The binder covers a surface of YtxJ, a bacillithiol system redox-active protein from Flavobacteriales, made up mainly of a helix, the loop that follows it and a few neighbouring residues. The starting design is a helical minibinder of 85 residues that meets this surface with its first and third helices.

Target sequence: MENWRTLNTIEGIDAIIEASNHKPQIIFKHSTTCGISANAHHKLENDFSELEGKVDFYYLDLLANRPISNAVADKTGVLHQSPQIILLKNGEVAYTVTHLAINPTKIAEHL

Starting binder sequence: DNEEELIIQLLESLIDDSDNLIEQLEQALKQGRNPRQTRRDLRQLRRIKRQMRYLIKNGVDESALRIYYRYMRLAQAIHRRARNQ

Backbone model:
Amino acid sequence: MENWRTLNTIEGIDAIIEASNHKPQIIFKHSTTCGISANAHHKLENDFSELEGKVDFYYLDLLANRPISNAVADKTGVLHQSPQIILLKNGEVAYTVTHLAINPTKIAEHL
Amino acid sequence: DNEEELIIQLLESLIDDSDNLIEQLEQALKQGRNPRQTRRDLRQLRRIKRQMRYLIKNGVDESALRIYYRYMRLAQAIHRRARNQ
């Protein structure tokens, strides 16, 4: 997805949390080898118009970025799951959802 | 069927997540951090992981939900303890 940014640094997490004071931020944790992650990826791609222009969207490749994924869990207080959506607003977690429950329309309801 | 396949894929994802937690706890143990509790957490995680593998190999049944909630409760407790250190 052209609008999806990459989260691959620890410093990027702090920048995302800070940016959430000005615009909603989404972190999408996924694994390229997991069928459930592929399902979530398809839903997000197909219905991304629900989020487009309203959020900054970051994907985090779990296989390449385990330490960064663990730092996200540490800094946000959200137990790591795969796949996982974390929505940040005003420096805090506003919504989180995992696995088959990931749904762009439901995410948009929390914006 | 399609429902069973999705549950199997979920269990596989939880096994991957549990392997990540096990690695974190093994490092904590090497660093001498909270060794009695860490060993207890490792034993419980490994038991739940075996239960998930059993369901994947032998077929998913109604115990899958109970095992899922056991994993989630344990993983959350491990996560909270690590943040408080």

All structures and outcomes here come from computational prediction, not from measurement. Each design mutates the running best, initially the starting binder, and is compared with it. Mutated positions always belong to the binder.

## Design 1: position 79

The mutation is H to Y at position 79, in the third helix, where histidine packs against target A73, G77, V78 and L79 and hydrogen-bonds to the G77 backbone. Predicted affinity is essentially intact, and the mutation is not kept. Tyrosine adds backbone hydrogen bonds but no longer packs on A73, which may be an even trade.

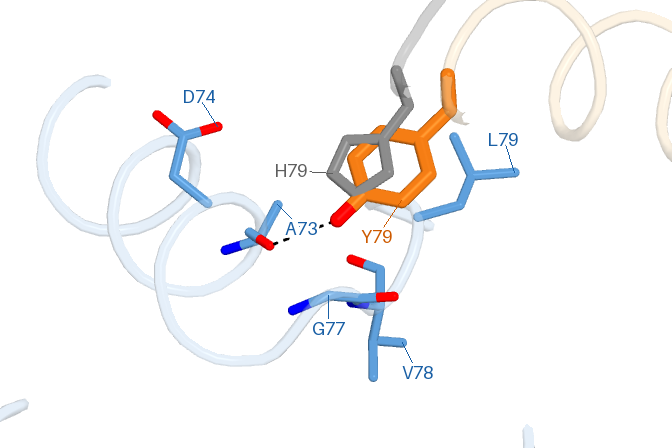
H to Y at position 79 beside target A73, G77, V78 and L79, with the old side chain gray, the new one orange and target residues blue. Only one of the repeated predictions is pictured each time, with dashes for its possible hydrogen bonds; the description keeps to bonds found in a majority of the models.

## Design 2: position 10

L to A at position 10 shortens a first-helix side chain resting on target H99. The predicted verdict is a large loss. No reliable binding pose emerges, suggesting that leucine's nonpolar bulk against the histidine ring is important.

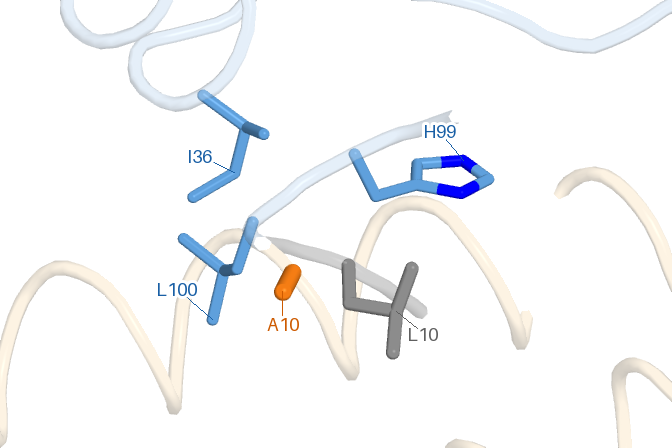
L to A at position 10, near target I36, H99 and L100.

## Design 3: position 27

Q to A at position 27 replaces a first-helix residue with no persistent target contact. The binder's modelled hold stays about as it was, and the mutation is set aside. Alanine makes no lasting contact either.

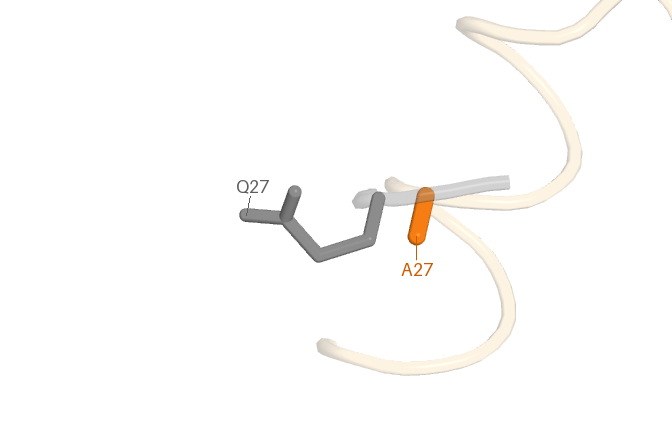
Q to A at position 27, with no target residue close enough to draw.

## Design 4: positions 17 and 83

D to L at position 17 accompanies R to H at position 83. The aspartate packs on target H80 and Q81 and hydrogen-bonds to H80 and the S82 backbone; the arginine bonds to the target's D74 backbone and lies against G77. Predicted binding drops sharply, and the complex becomes uncertain. Leucine cannot make aspartate's bonds and histidine lacks arginine's reach, so either could be responsible.

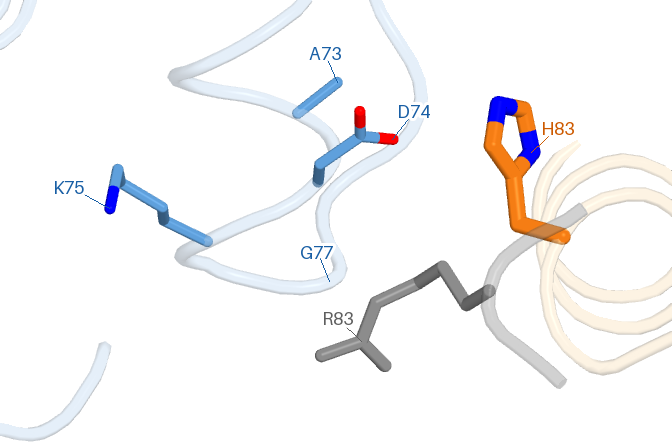
R to H at position 83, near target A73, D74, K75 and G77.

## Design 5: positions 6 and 9

L to W at position 6, which grazes target I36 and L100, comes with Q to I at position 9, which packs on target G35 and I36. With both introduced, the binder is predicted to be much weaker. It has no dependable pose; the large indole or the branched isoleucine may fit this edge poorly.

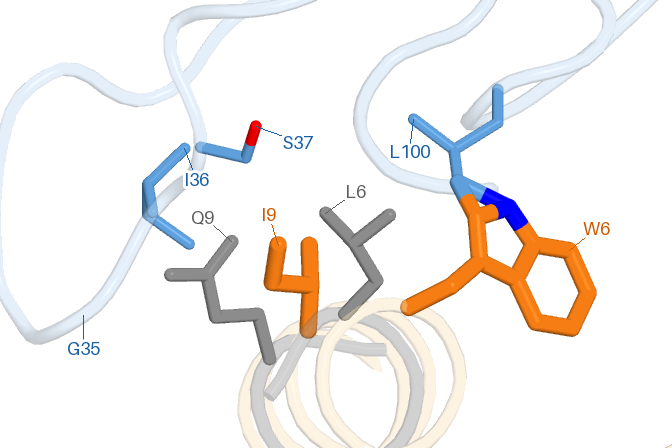
Q to I at position 9 and L to W at position 6, near target G35, I36 and L100.

## Design 6: position 75

A to N at position 75 alters a third-helix residue that packs against target L79. This is expected to lower affinity greatly. The binder cannot be placed confidently, plausibly because a larger, polar amide suits this close, nonpolar contact badly.

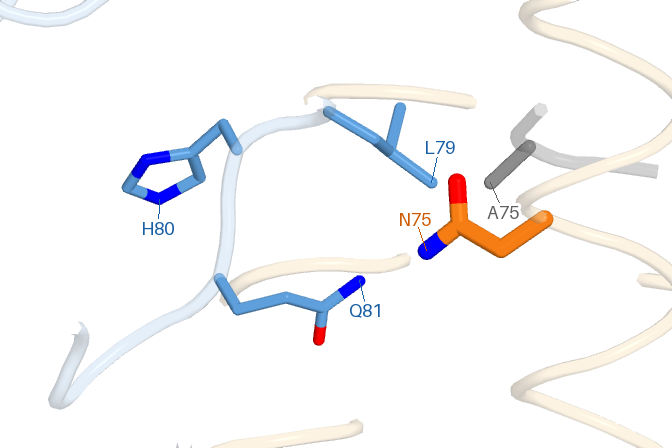
A to N at position 75, near target L79, H80 and Q81.

## Design 7: positions 6, 10 and 24

The mutations are L to D at position 6, L to F at position 10 and Q to L at position 24. The old residues respectively brush target I36 and L100, pack on H99 and hydrogen-bond to N70. The computed result is a large loss, without a trustworthy pose. Charge beside nonpolar residues, an oversized ring or the missing bond could each contribute.

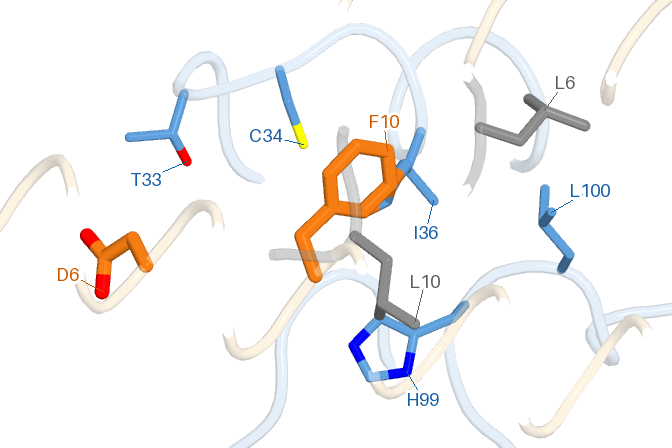
L to F at position 10 and L to D at position 6, near target C34, I36, H99 and L100.

## Design 8: positions 13 and 72

S to A at position 13, which hydrogen-bonds to the target's S82 backbone, is paired with M to Q at position 72, which packs on target Q81. The predicted hold is tighter, and this design becomes the running best. Alanine only brushes target C34 and S82, while glutamine hydrogen-bonds to Q81. Pairing the amides may help, as may alanine's preference for helices, but their contributions cannot be separated.

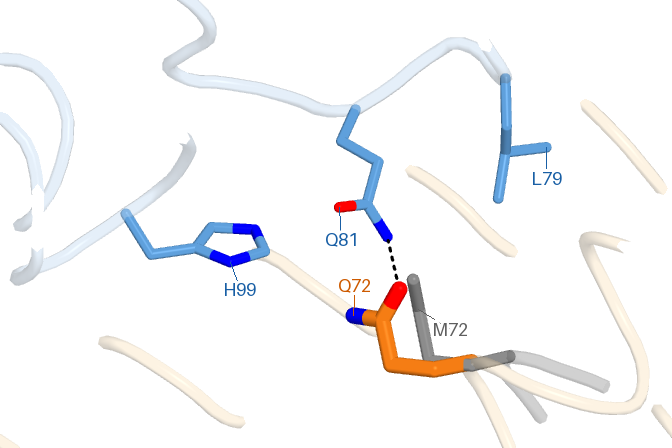
M to Q at position 72, near target L79, Q81 and H99.

## Design 9: positions 9 and 24

Q to N at position 9 and Q to M at position 24 replace the glutamines that pack on target G35 and I36 and bond to target N70, respectively. Modelled binding drops. The shorter asparagine reaches only I36 and methionine finds no stable partner, so either lost contact could explain the decline.

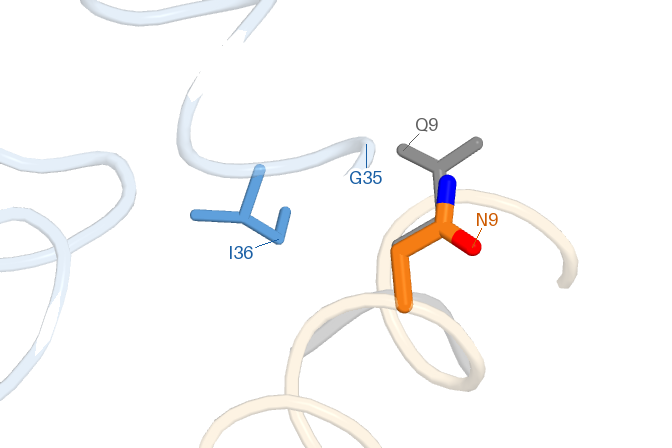
Q to N at position 9, beside target G35 and I36.

## Design 10: positions 14, 17 and 68

This design combines L to F at position 14, D to Y at position 17 and Y to F at position 68. The leucine skims target H99, the aspartate contacts target Q81 and the S82 backbone, and the tyrosine packs on and hydrogen-bonds to H99. The binder is predicted to become far weaker, with no credible pose. The added rings may crowd the interface, and position 68 loses its bonding hydroxyl.

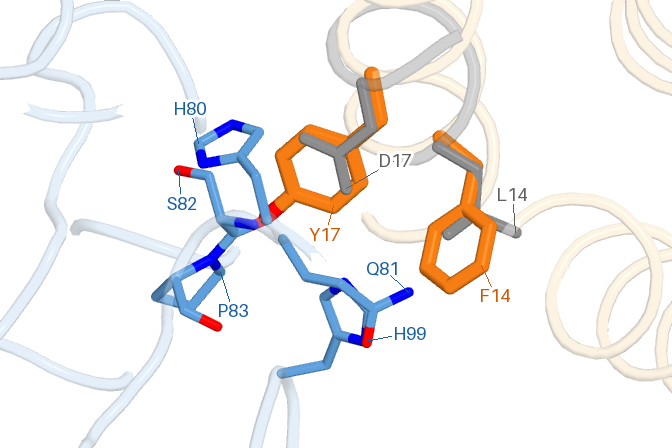
D to Y at position 17 and L to F at position 14, laid onto the earlier design's pose near target H80, Q81, S82 and H99.

## Design 11: positions 10 and 83

L to H at position 10, against target H99, joins R to T at position 83, against target G77 and the D74 backbone. Affinity is expected to fall steeply. No pose is well supported; histidine may be too polar to replace leucine, or threonine too short to replace arginine.

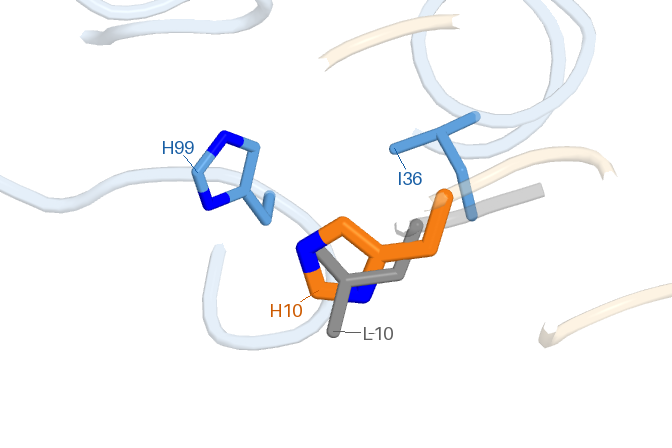
L to H at position 10, near target I36 and H99.

## Design 12: positions 9, 68 and 76

The mutations are Q to I at position 9, Y to R at position 68 and Q to D at position 76. The old residues respectively pack on target G35 and I36, bond to and pack on H99, and graze L79. The prediction is a heavy loss, leaving the pose unresolved. Isoleucine at position 9 also appears in design 5, but either new charge could equally be at fault.

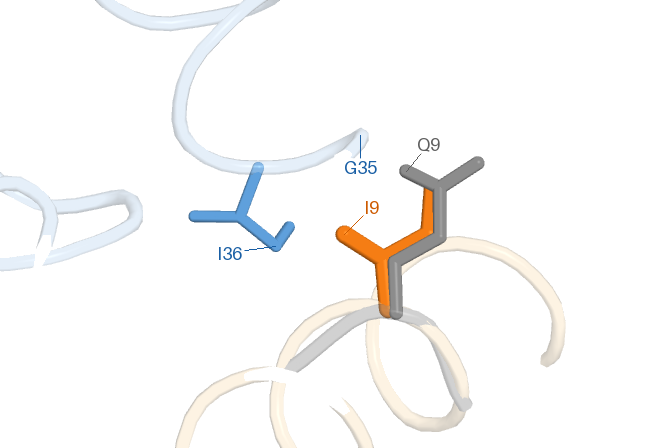
Q to I at position 9, laid onto the earlier design's pose beside target G35 and I36.

## Design 13: positions 17, 24 and 79

D to F at position 17, Q to R at position 24 and H to F at position 79 are made together. The old residues contact target Q81 and S82, N70, and the A73–L79 patch, respectively. The modelled hold is far looser, with no convincing pose. Losing aspartate 17 is a plausible cause, shared with designs 4 and 10, though never tested alone.

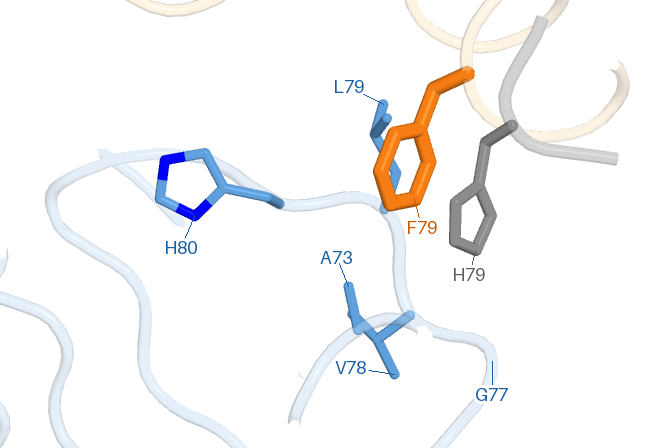
H to F at position 79, laid onto the earlier design's pose near target A73, G77, V78 and L79.

## Design 14: position 79

H to F at position 79 is now made alone, replacing the histidine that packs on target A73, G77, V78 and L79 and bonds to the G77 backbone. Predicted binding rises sharply, giving a new running best. Phenylalanine keeps the packing without the hydrogen bond. This largely nonpolar patch seems to prefer a ring free of the polar groups that histidine and tyrosine carry. The loss in design 13 therefore points to its other mutations.

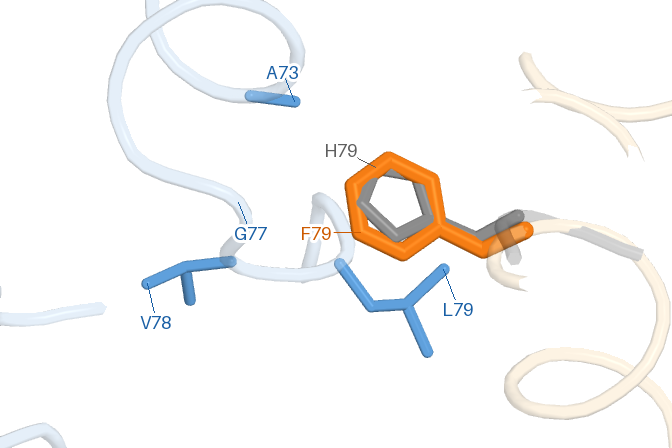
H to F at position 79, against target A73, G77, V78 and L79.

## Design 15: positions 71 and 77

Y to W at position 71 and A to E at position 77 change third-helix residues lacking regular target contact. The binder is predicted to be neither appreciably tighter nor weaker, so the running best stands. Tryptophan reaches target L79 and Q81 while glutamate stays uninvolved; the contacts do not explain why no gain follows.

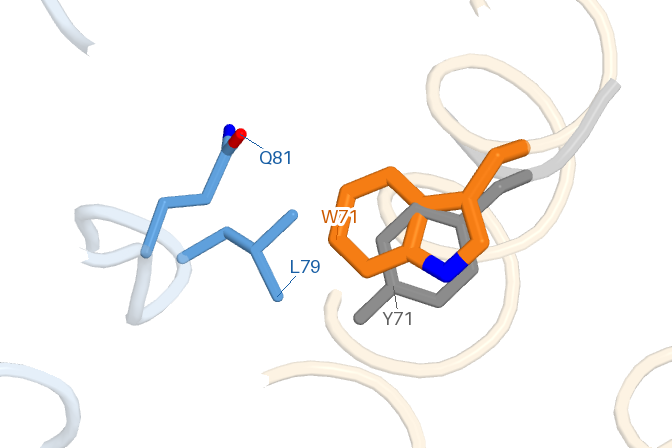
Y to W at position 71, beside target L79 and Q81.

## Design 16: positions 75 and 79

A to G at position 75, against target L79, is combined with F to L at position 79, on the target's A73–L79 patch. The pair is expected to lower affinity. Glycine scarcely touches L79, and leucine keeps phenylalanine's partners but may cover them less fully. Elsewhere, binder Q24 gains packing on target N70, while binder Q9 loses target G35 and binder Y68 loses target H99.

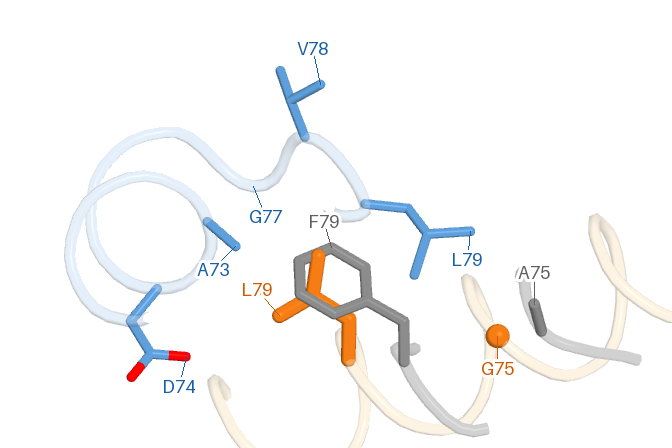
F to L at position 79 and A to G at position 75, near target A73, G77, V78 and L79.

## Design 17: positions 24, 71 and 75

Q to R at position 24, Y to W at position 71 and A to G at position 75 come together. The glutamine bonds to target N70, the tyrosine has no consistent partner, and the alanine packs on target L79. The computed verdict is a gain, and all three are carried forward.

Arginine forms a salt bridge with target D74, tryptophan packs on L79 and Q81, and glycine makes only slight contact with L79. Binder D17 gains a hydrogen bond to target H99, on which binder Y68 stops packing. The charge pair may help, and glycine may leave room for tryptophan, but neither effect is isolated.

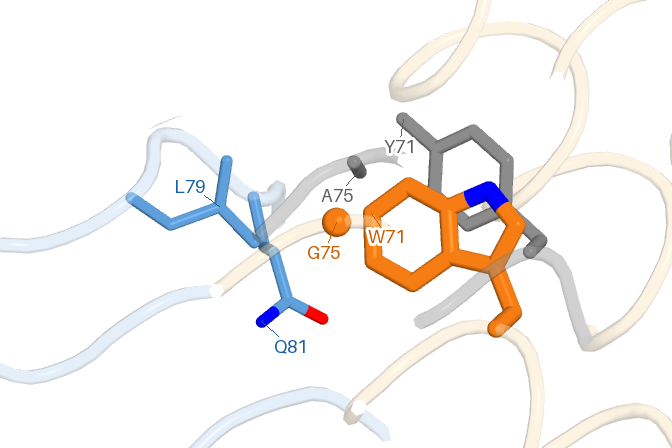
Y to W at position 71 and A to G at position 75, beside target L79 and Q81.

## Design 18: positions 5, 57 and 65

E to Q at position 5, K to R at position 57 and L to A at position 65 alter one residue per helix, none regularly touching the target. The predicted hold is about as it was, and none is retained. The replacements likewise make no lasting contact.

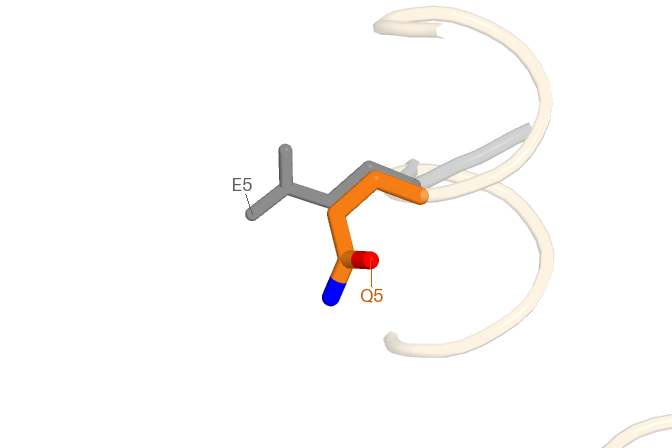
E to Q at position 5, with no target residue close enough to draw.

## Design 19: position 33

R to K at position 33 changes a loop residue without sustained target contact. Modelled binding holds roughly steady, and the running best stays. Lysine preserves the charge and also remains uninvolved.

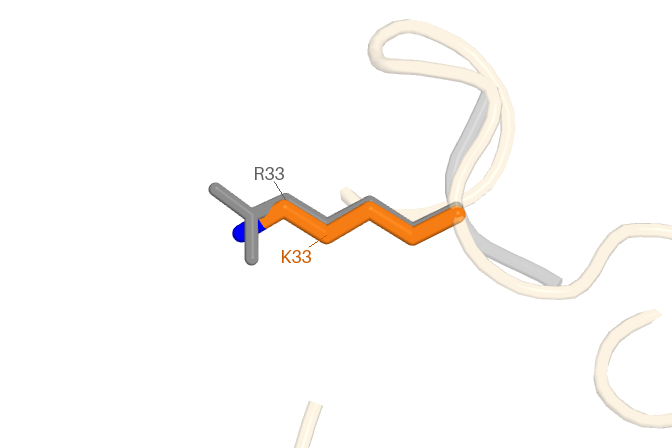
R to K at position 33, with no target residue close enough to draw.

## What the predictions favor

Design 17 is the best overall. It carries the mutations of designs 8, 14 and 17, has a confidently modelled interface, and is predicted to bind far better than the starting binder.

Final binder sequence: DNEEELIIQLLEALIDDSDNLIERLEQALKQGRNPRQTRRDLRQLRRIKRQMRYLIKNGVDESALRIYYRWQRLGQAIFRRARNQ

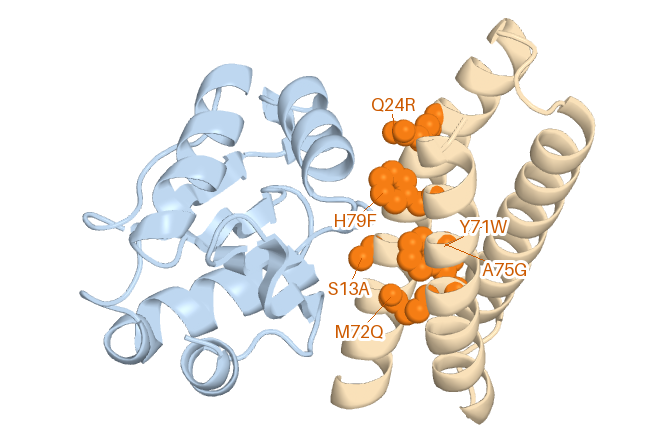
The final complex, with the target pale blue, the binder pale orange and side chains that differ from the start as orange spheres.

The clearest predicted preferences come from single mutations: phenylalanine at binder position 79 over target A73, G77, V78 and L79, leucine at position 10 against target H99, and a small residue at position 75 beside target L79.

Around this packing, combined mutations suggest a need for well-placed polar groups. Binder D17 bonds to target H99 and the S82 backbone, Y68 to target H99, Q72 to target Q81, and R83 to the target's D74 backbone, while R24 pairs with the D74 side chain. Binder Q9 covers target G35 and I36, and W71 covers target L79 and Q81. Binder N20, never mutated, bonds to target R66 and N70.

The predictions argue against shrinking position 10 or placing asparagine at position 75 and, less directly, against nonpolar or aromatic residues at position 17 and shorter ones at position 83. Mutations confined to positions away from the target offer no evident predicted benefit.